# Mutating a nanobody against Protein yippee-like

The target was Protein yippee-like from Mesangiospermae: MAELVGPRVYSCCNCRNHVCLHDDIISKAFQGRNGRAFLFSHAMNIVVGPKEDRQLITGLHTVADIYCRDCREVLGWKYERAYEETQKYKEGKFIFEKSKIVKENW

The starting nanobody, numbered sequentially along its chain, was: EVQLLESGGGEVQPGGSLRLSCAASGFTFSTGVMSWYRQAPGKQREWVSTITPEGRTKYAESVKGRFTISRDNAKNTLYLQMSSLRAEDTAVYYCAAWDVTGTYYVVKDYWGQGTLVTVKP

Folding the sequences together gives this model.
Amino acid sequence: MAELVGPRVYSCCNCRNHVCLHDDIISKAFQGRNGRAFLFSHAMNIVVGPKEDRQLITGLHTVADIYCRDCREVLGWKYERAYEETQKYKEGKFIFEKSKIVKENW
Amino acid sequence: EVQLLESGGGEVQPGGSLRLSCAASGFTFSTGVMSWYRQAPGKQREWVSTITPEGRTKYAESVKGRFTISRDNAKNTLYLQMSSLRAEDTAVYYCAAWDVTGTYYVVKDYWGQGTLVTVKP
Repeated sequence: MAELVGPRVYSCCNCRNHVCLHDDIISKAFQGRNGRAFLFSHAMNIVVGPKEDRQLITGLHTVADIYCRDCREVLGWKYERAYEETQKYKEGKFIFEKSKIVKENW
Repeated sequence: EVQLLESGGGEVQPGGSLRLSCAASGFTFSTGVMSWYRQAPGKQREWVSTITPEGRTKYAESVKGRFTISRDNAKNTLYLQMSSLRAEDTAVYYCAAWDVTGTYYVVKDYWGQGTLVTVKP
């Protein structure tokens, strides 16, 4: 049968909920807690946890972990605020750790 | 005060069935994302099933085809119908809910006290 033609979707590694799109990747040059991570402009079917401040190599940020809405697997984090001007492009954007997502039908 | 109260656990033979209930109060049940989790002795708590406010259901691979999650918004009650039970299903089963604002910000995560299911060898 023909393959589905449409956007390239990543799914939650645990329950396969659709959570982000390949075409929404802003940068592949990030590192998460468990390996590579990608910065995305949008996320779907996630919930945002409590805010916390983190002192990163690039300066102070306010972040919140993001969870799969259905199974509560931690998938990455959202940048709520960046205090350094050069880092403000991250605000409102989502990190997904590569180990927490799988390609859906591609 | 939010309360989630699980019931319906007990001992059952392999291949048997049980129906778990979770009575909810203290939040808007009809908009909640409701889930079942379980924790076997010495194991991490694991996700079992979720039902969304819209009625979409999802299941862990280990329970697909054997468990059915449902909700009754008029009674503020979540259910888990378990069938074809196996020894590996022995665990304390927990009801959980997200309380969120807007479309996706978590306000509070609520958990019940659990109900024990034992599947005898």

All structures and binding effects described here were predicted, and none was measured.

## Trial 1: V33->I, K58->R, W98->V

The first trial changed a residue in each of the nanobody's binding loops, the CDRs. V33 lay against target R69, K58 against target N17 and D70, and W98 against target V47, Y67 and R72.

The variant ranked far worse than the starting design, which remained the baseline. It had no reliable binding pose, so blame was hard to assign, although valine could hardly cover the surface that tryptophan had.

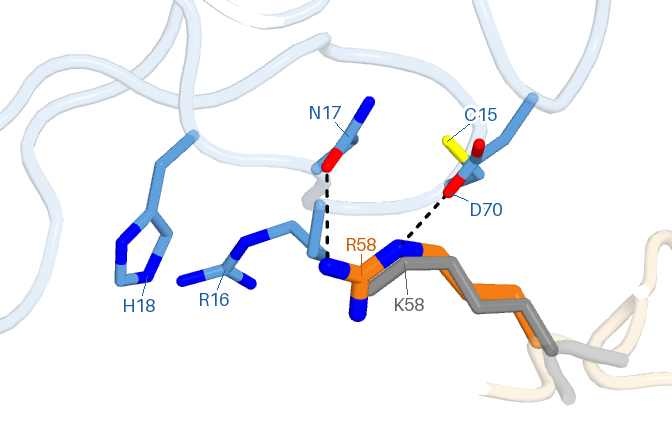
K58->R near target C15, N17 and D70, with the old side chain gray, the new one orange and target residues blue. The close-ups each come from a single predicted structure, whose polar contacts are dashed; the text counts only contacts that most of the models share.

## Trial 2: V33->D, A97->W, W98->D

Aspartates replaced V33 and W98, which rested on target R69 and R72 respectively. A97, which only grazed target R72, became tryptophan.

Predicted affinity was far lower, and the complex could not be modelled confidently. Negative charge near the arginines may have been a poor substitute for packing, or the added bulk at 97 may not have fitted.

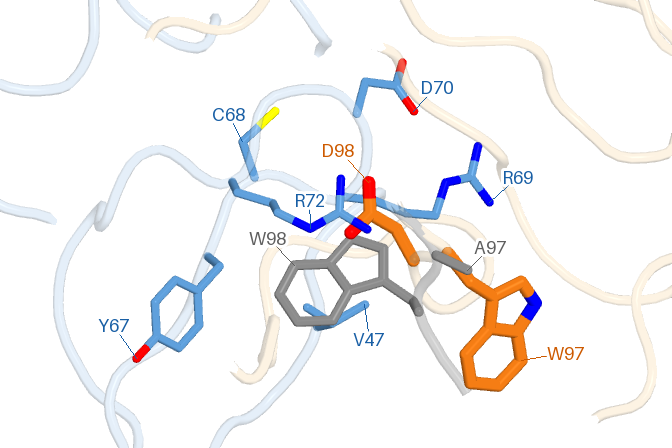
W98->D and A97->W overlaid on the baseline pose, near target V47, Y67 and R72.

## Trial 3: V33->I, T52->H, K58->R

The mutations of V33, beside target R69, and K58, beside target N17 and D70, returned. With them came histidine in place of T52, which just reached target R69 and D70.

This design ranked better and became the baseline. H52 hydrogen-bonded to target R69 and D70, while R58 formed a salt bridge with target D70 and a hydrogen bond to the target's C15 backbone. I33, H52 and the unchanged W98 all leaned on target R69. Longer polar side chains probably reached this loop more easily. The contrast with trial 1 also cast suspicion on W98->V.

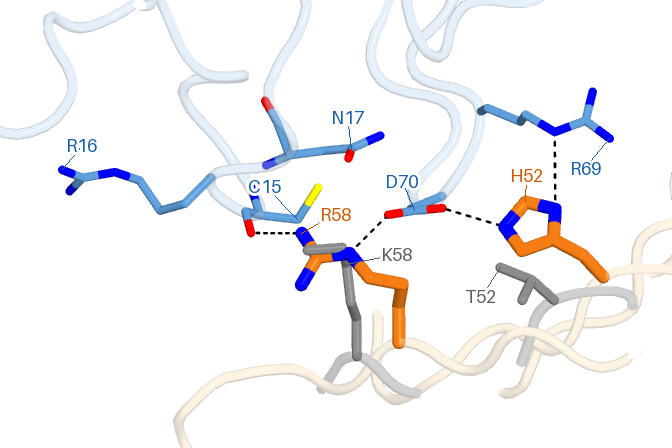
K58->R and T52->H beside target C15, R69 and D70.

## Trial 4: W98->V, D99->E

W98, now touching target V47, Y67, R69 and R72, shrank to valine. Its neighbour D99, which had no lasting target contact, became glutamate.

Computed binding went down sharply, leaving no dependable pose. Loss of the indole ring seemed the likelier cause, since its flat face suits both hydrophobic groups and arginines.

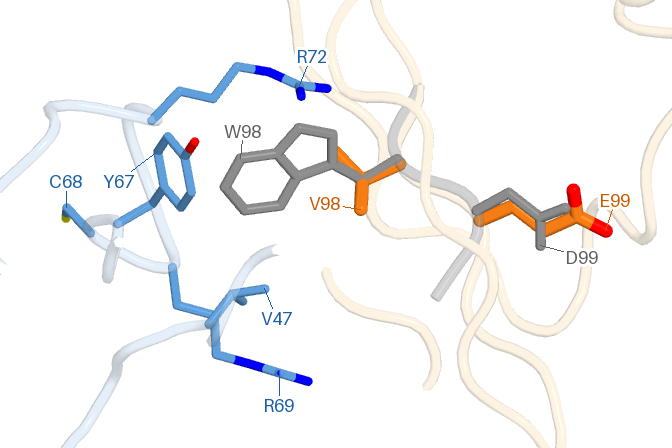
W98->V and D99->E placed on the baseline pose, near target V47, Y67, R69 and R72.

## Trial 5: H52->T, Y105->T, D109->K

H52, bonded to target R69 and D70, reverted to threonine. Y105, which covered target V48 and hydrogen-bonded to target E80, also became threonine. D109, at the edge of target R72, became lysine.

The variant scored far below the baseline, and its placement was uncertain. Lysine may have repelled the target arginine, and threonine lacked the reach of Y105.

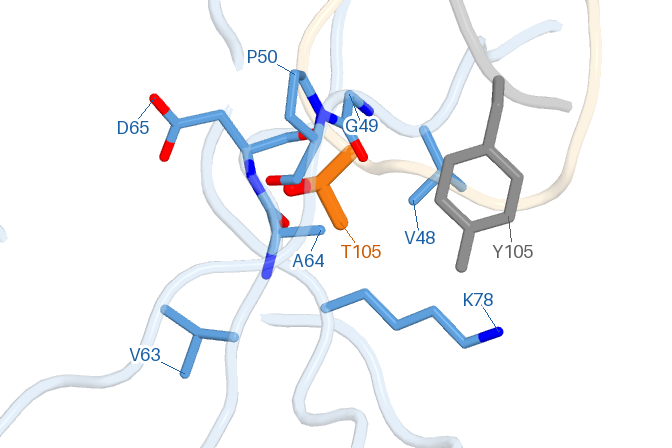
Y105->T overlaid on the baseline pose, near target V48 and K78.

## Trial 6: I33->V, H52->V

Valines replaced I33, which rested on target R69, and H52, a hydrogen-bond partner of target R69 and D70.

The pair ranked far worse and gave no trustworthy pose. Because the starting design had tolerated V33, position 52 was the stronger suspect: a valine side chain cannot hydrogen-bond to those charged neighbours.

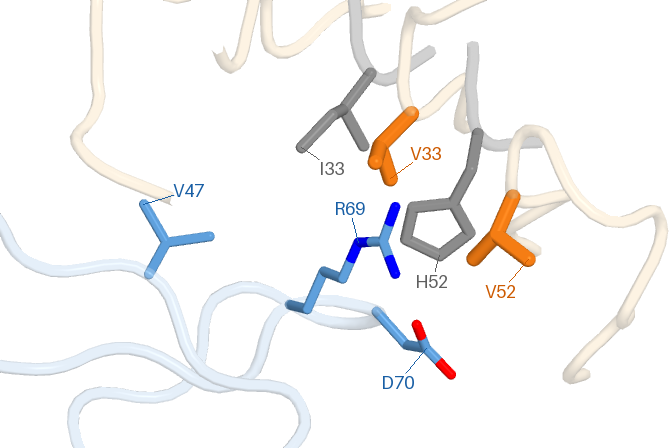
H52->V and I33->V beside target V47, R69 and D70.

## Trial 7: H52->T, Y104->G, D109->E

H52, at target R69 and D70, again became threonine. Glycine replaced Y104, which held target V48 through both side chain and backbone, and glutamate replaced D109, which brushed target R72.

Predicted affinity was lower. T52 still touched target R69 but lacked the histidine's hydrogen bonds, and G104 kept only the backbone bond to target V48. E109 gained a salt bridge with target R72, apparently too little to offset those losses.

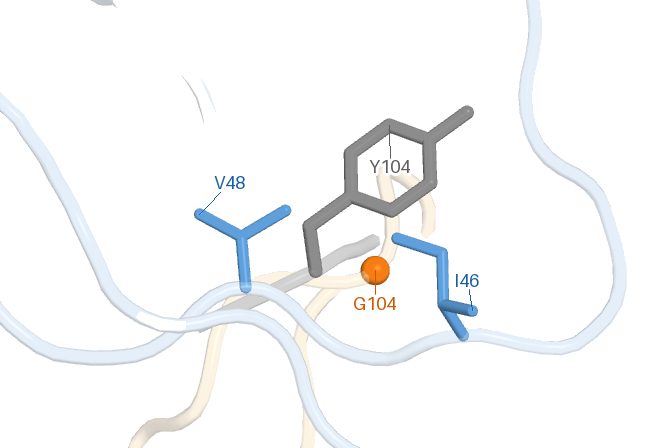
Y104->G beside target I46 and V48.

## Trial 8: T50->N, W98->D

T50, hydrogen-bonded to the backbone of target D70, became asparagine. Aspartate replaced W98 among target V47, Y67, R69 and R72.

With these mutations, computed binding went down steeply and no reliable pose emerged. The missing tryptophan was again a plausible cause, which left the effect of N50 unknown.

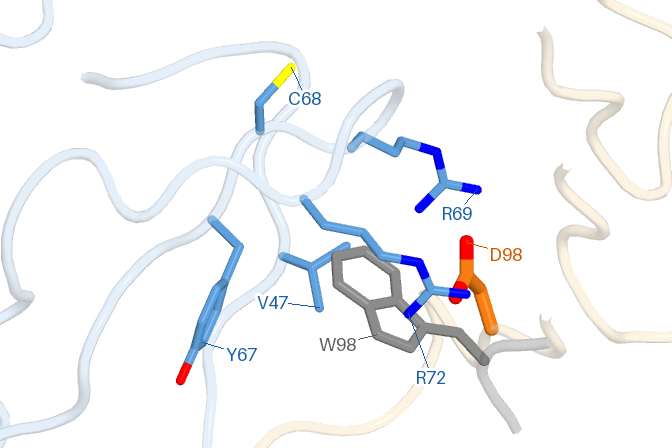
W98->D set on the baseline pose, near target V47, Y67, R69 and R72.

## Trial 9: A97->Q, W98->Q, Y104->I

In CDR3, glutamines replaced A97, just within reach of target R72, and W98, on the patch around target Y67. Y104, lying over target V48, became isoleucine.

The design scored far below the baseline and could not be placed with confidence. A neutral polar side chain seemed no better a substitute for W98 than an acidic one, though the other mutations may have contributed.

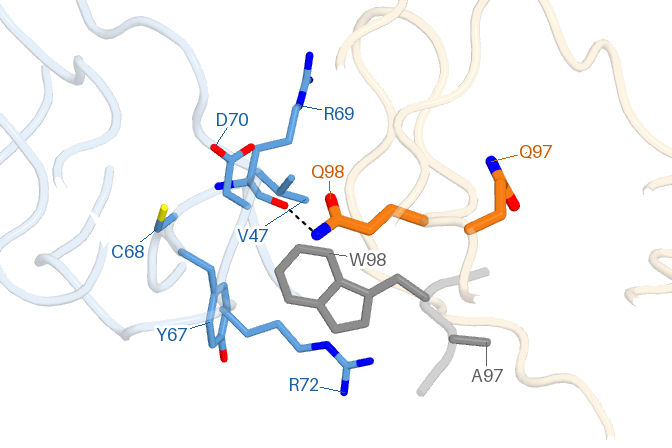
W98->Q and A97->Q near target V47, Y67 and R72.

## Trial 10: I33->S, A96->W

I33, against target R69, became serine, while A96, scarcely in contact with target R72, became tryptophan.

Predicted affinity was much lower, with no convincing pose even though W98 remained. Serine may have given up packing along the arginine, or tryptophan may have crowded the base of CDR3.

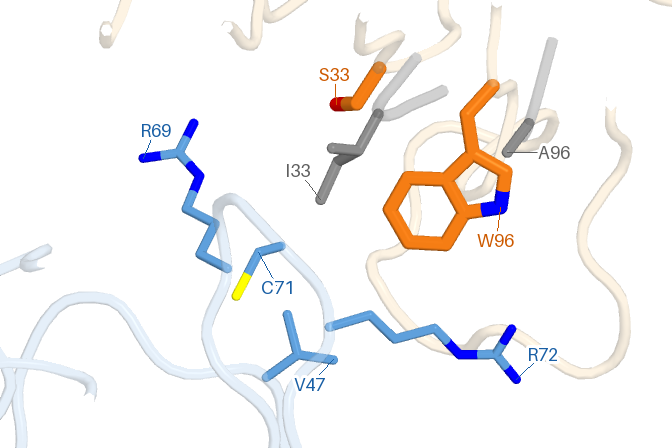
I33->S and A96->W near target R69, C71 and R72.

## Trial 11: G32->A, I33->D, H52->Y

G32, without a regular target contact, became alanine. I33, on target R69, became aspartate, and H52, bonded to target R69 and D70, became tyrosine.

This combination ranked far worse, and its binding mode was unresolved. Aspartate may have sat too near the negative charge of target D70, or tyrosine may have been too long to reproduce the histidine's bonds.

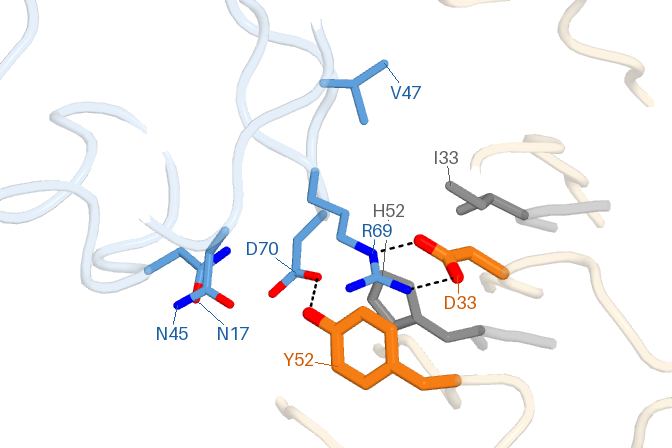
H52->Y and I33->D near target N45, R69 and D70.

## Trial 12: I33->W, W98->E

Tryptophan replaced I33 beside target R69, and glutamate replaced W98 beside target V47, Y67, R69 and R72.

Computed binding went far down, and no pose was dependable. A new ring in CDR1 evidently did not make up for the one removed from CDR3.

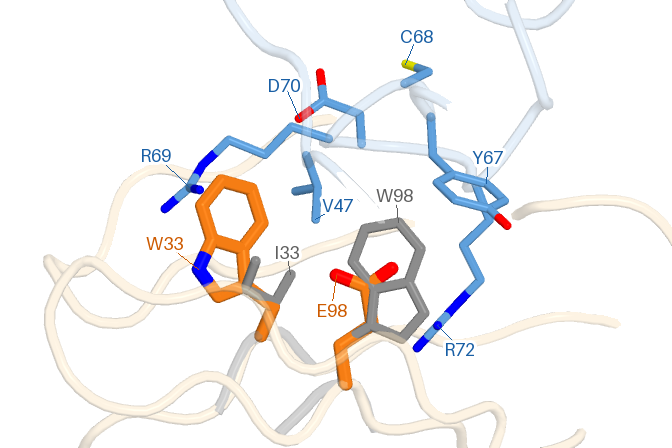
W98->E and I33->W overlaid on the baseline pose, near target Y67, R69 and R72.

## Trial 13: H52->R, R58->N

In CDR2, arginine replaced H52, the partner of target R69 and D70. Asparagine replaced R58, which engaged target D70 and the target's C15 backbone.

The variant ranked about level with the baseline and was not carried forward. R52 took over the salt bridge to target D70 and hydrogen-bonded to target N17 and N45, while N58 bonded to both of R58's former partners. Elsewhere, Y105 lost its bond to target E80. The positive charge facing target D70 could apparently come from either position.

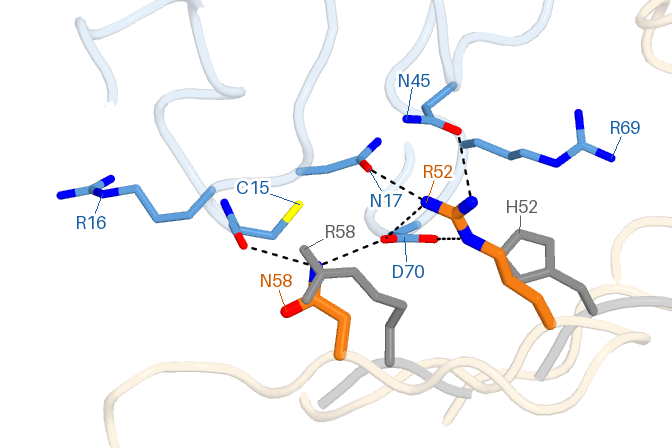
R58->N and H52->R near target C15, N17, N45 and D70.

## Trial 14: D99->E, K108->G

D99 became glutamate and K108 became glycine. Neither of these CDR3 residues had touched the target consistently.

The design scored far above the baseline and replaced it. The new residues made no steady target contact either, so direct interactions did not explain the gain. However, Y104 now reached target F94 and Y105 settled against target E80, while H52 lost its hydrogen bond to target R69. The mutations may have let CDR3 adopt a better-fitting shape, though neither could be credited alone.

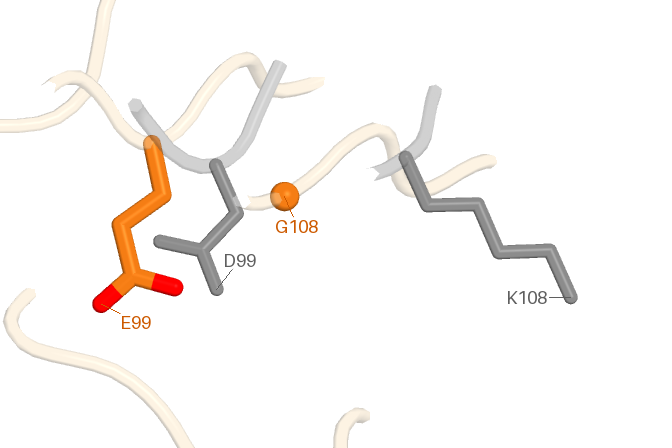
D99->E and K108->G, with no target residue near enough to show.

## Trial 15: A96->W, V106->I

A96, at the fringe of target R72, became tryptophan. Isoleucine replaced V106, which lay against target V47 and paired its backbone with that of target V48.

Predicted affinity was far lower, despite new contacts. W96 pressed on target R72, I106 spread onto target V48, G49 and Y67, and both H52 and E54 bonded to target R69. But Y37 lost its hydrogen bond to target R72, and Y104 left target I46 and F94. The extra bulk probably displaced interactions worth more than those it added.

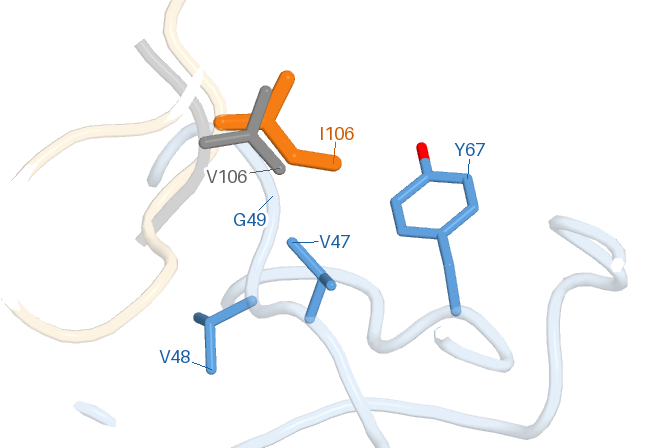
V106->I beside target V47, V48, G49 and Y67.

## Trial 16: R58->L, W98->D

Leucine replaced R58, which contacted target C15, N17 and D70. W98, on the patch around target Y67, again became aspartate.

The result ranked far worse and lacked a credible pose. It had presumably lost both a salt bridge and its central aromatic packing.

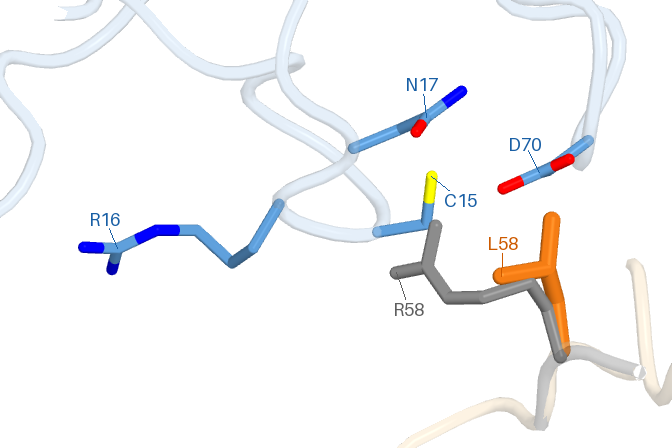
R58->L placed on the baseline pose, near target C15, N17 and D70.

## Trial 17: R58->I, Y104->F, V106->L

R58, salt-bridged to target D70, became isoleucine. Y104, over target I46, V48 and F94, became phenylalanine, and V106, against target V47, became leucine.

Computed binding went down heavily, and the pose was uncertain. Isoleucine could not supply the polar bonds that arginine or asparagine had made at 58, and even the conservative CDR3 mutations may have disturbed the fit.

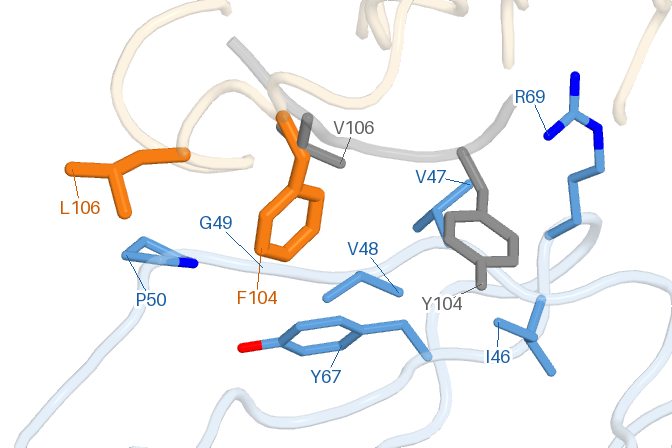
Y104->F and V106->L overlaid on the baseline pose, near target I46, V47 and V48.

## Trial 18: H52->W, A97->W, Y104->W

Tryptophans replaced H52 at target R69 and D70, A97 at the margin of target R72, and Y104 at target I46, V48 and F94.

The variant scored far below the baseline, with no reliable model of the complex. Crowding was a reasonable guess, since every side chain had grown.

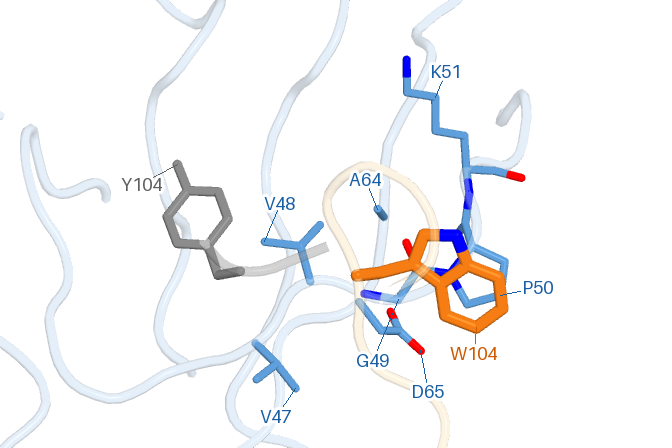
Y104->W set on the baseline pose, near target V48, G49 and P50.

## Trial 19: I33->V, Y104->G, Y105->V

I33, on target R69, reverted to valine. Glycine replaced Y104 over target I46, V48 and F94. Valine replaced Y105, which covered target V48 and hydrogen-bonded to target K78 and E80.

Predicted affinity was much lower. G104 kept its backbone bond to target V48, but V105 only skimmed that residue and V33 hardly reached target R69. V100 gained contact with target V47, while R58 left target N17. Backbone pairing seemed unable to compensate for the missing rings.

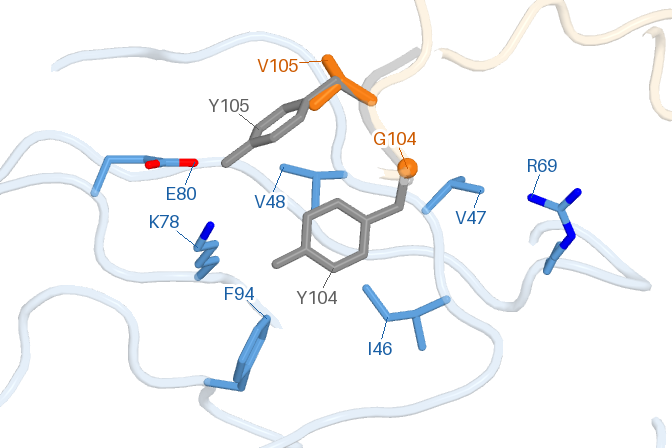
Y104->G and Y105->V near target V48, K78, E80 and F94.

## The final design: V33->I, T52->H, K58->R, D99->E, K108->G

The best design came from trial 14, included the mutations of trial 3, and ranked far better than the start.

Its sequence was: EVQLLESGGGEVQPGGSLRLSCAASGFTFSTGIMSWYRQAPGKQREWVSTIHPEGRTRYAESVKGRFTISRDNAKNTLYLQMSSLRAEDTAVYYCAAWEVTGTYYVVGDYWGQGTLVTVKP

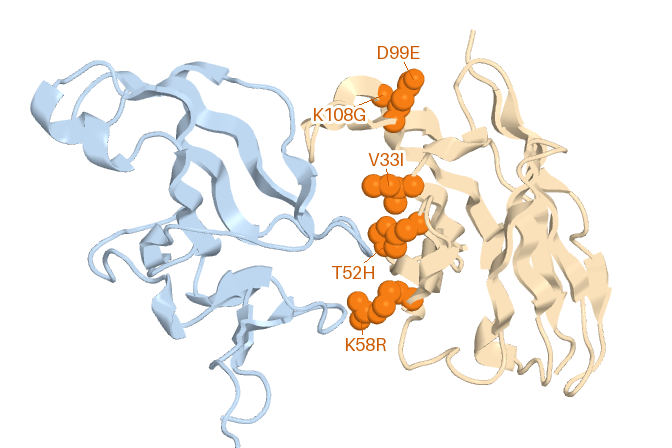
The final complex, with the target pale blue, the binder pale orange and side chains changed from the start as orange spheres.

## What the predictions favored

The predictions favored tryptophan at binder position 98, against target V47, Y67, R69 and R72. Every variant lacking it ranked far worse, although all carried other mutations and none tested another aromatic residue there.

Around target D70, they favored hydrogen-bond donors and a positive charge: H52 with R58, or about equally R52 with N58. I33 supplied aliphatic packing on target R69. Binder Y37, W47 and T50 held the backbone of target D70 and C71, and the acidic D109 paired with target R72.

Along the target strand from I46 to V48, they favored backbone pairing through binder positions 104 and 106, with tyrosines at 104 and 105 and a compact valine at 106. E99 and G108 together brought the largest predicted gain without steadily touching the target, possibly by reshaping this loop.

Judging from combined mutations, the changes to avoid were removing the CDR3 aromatic rings, placing aliphatic residues at 52 or 58, reversing the charge at 109, and putting tryptophan at 96 or 97.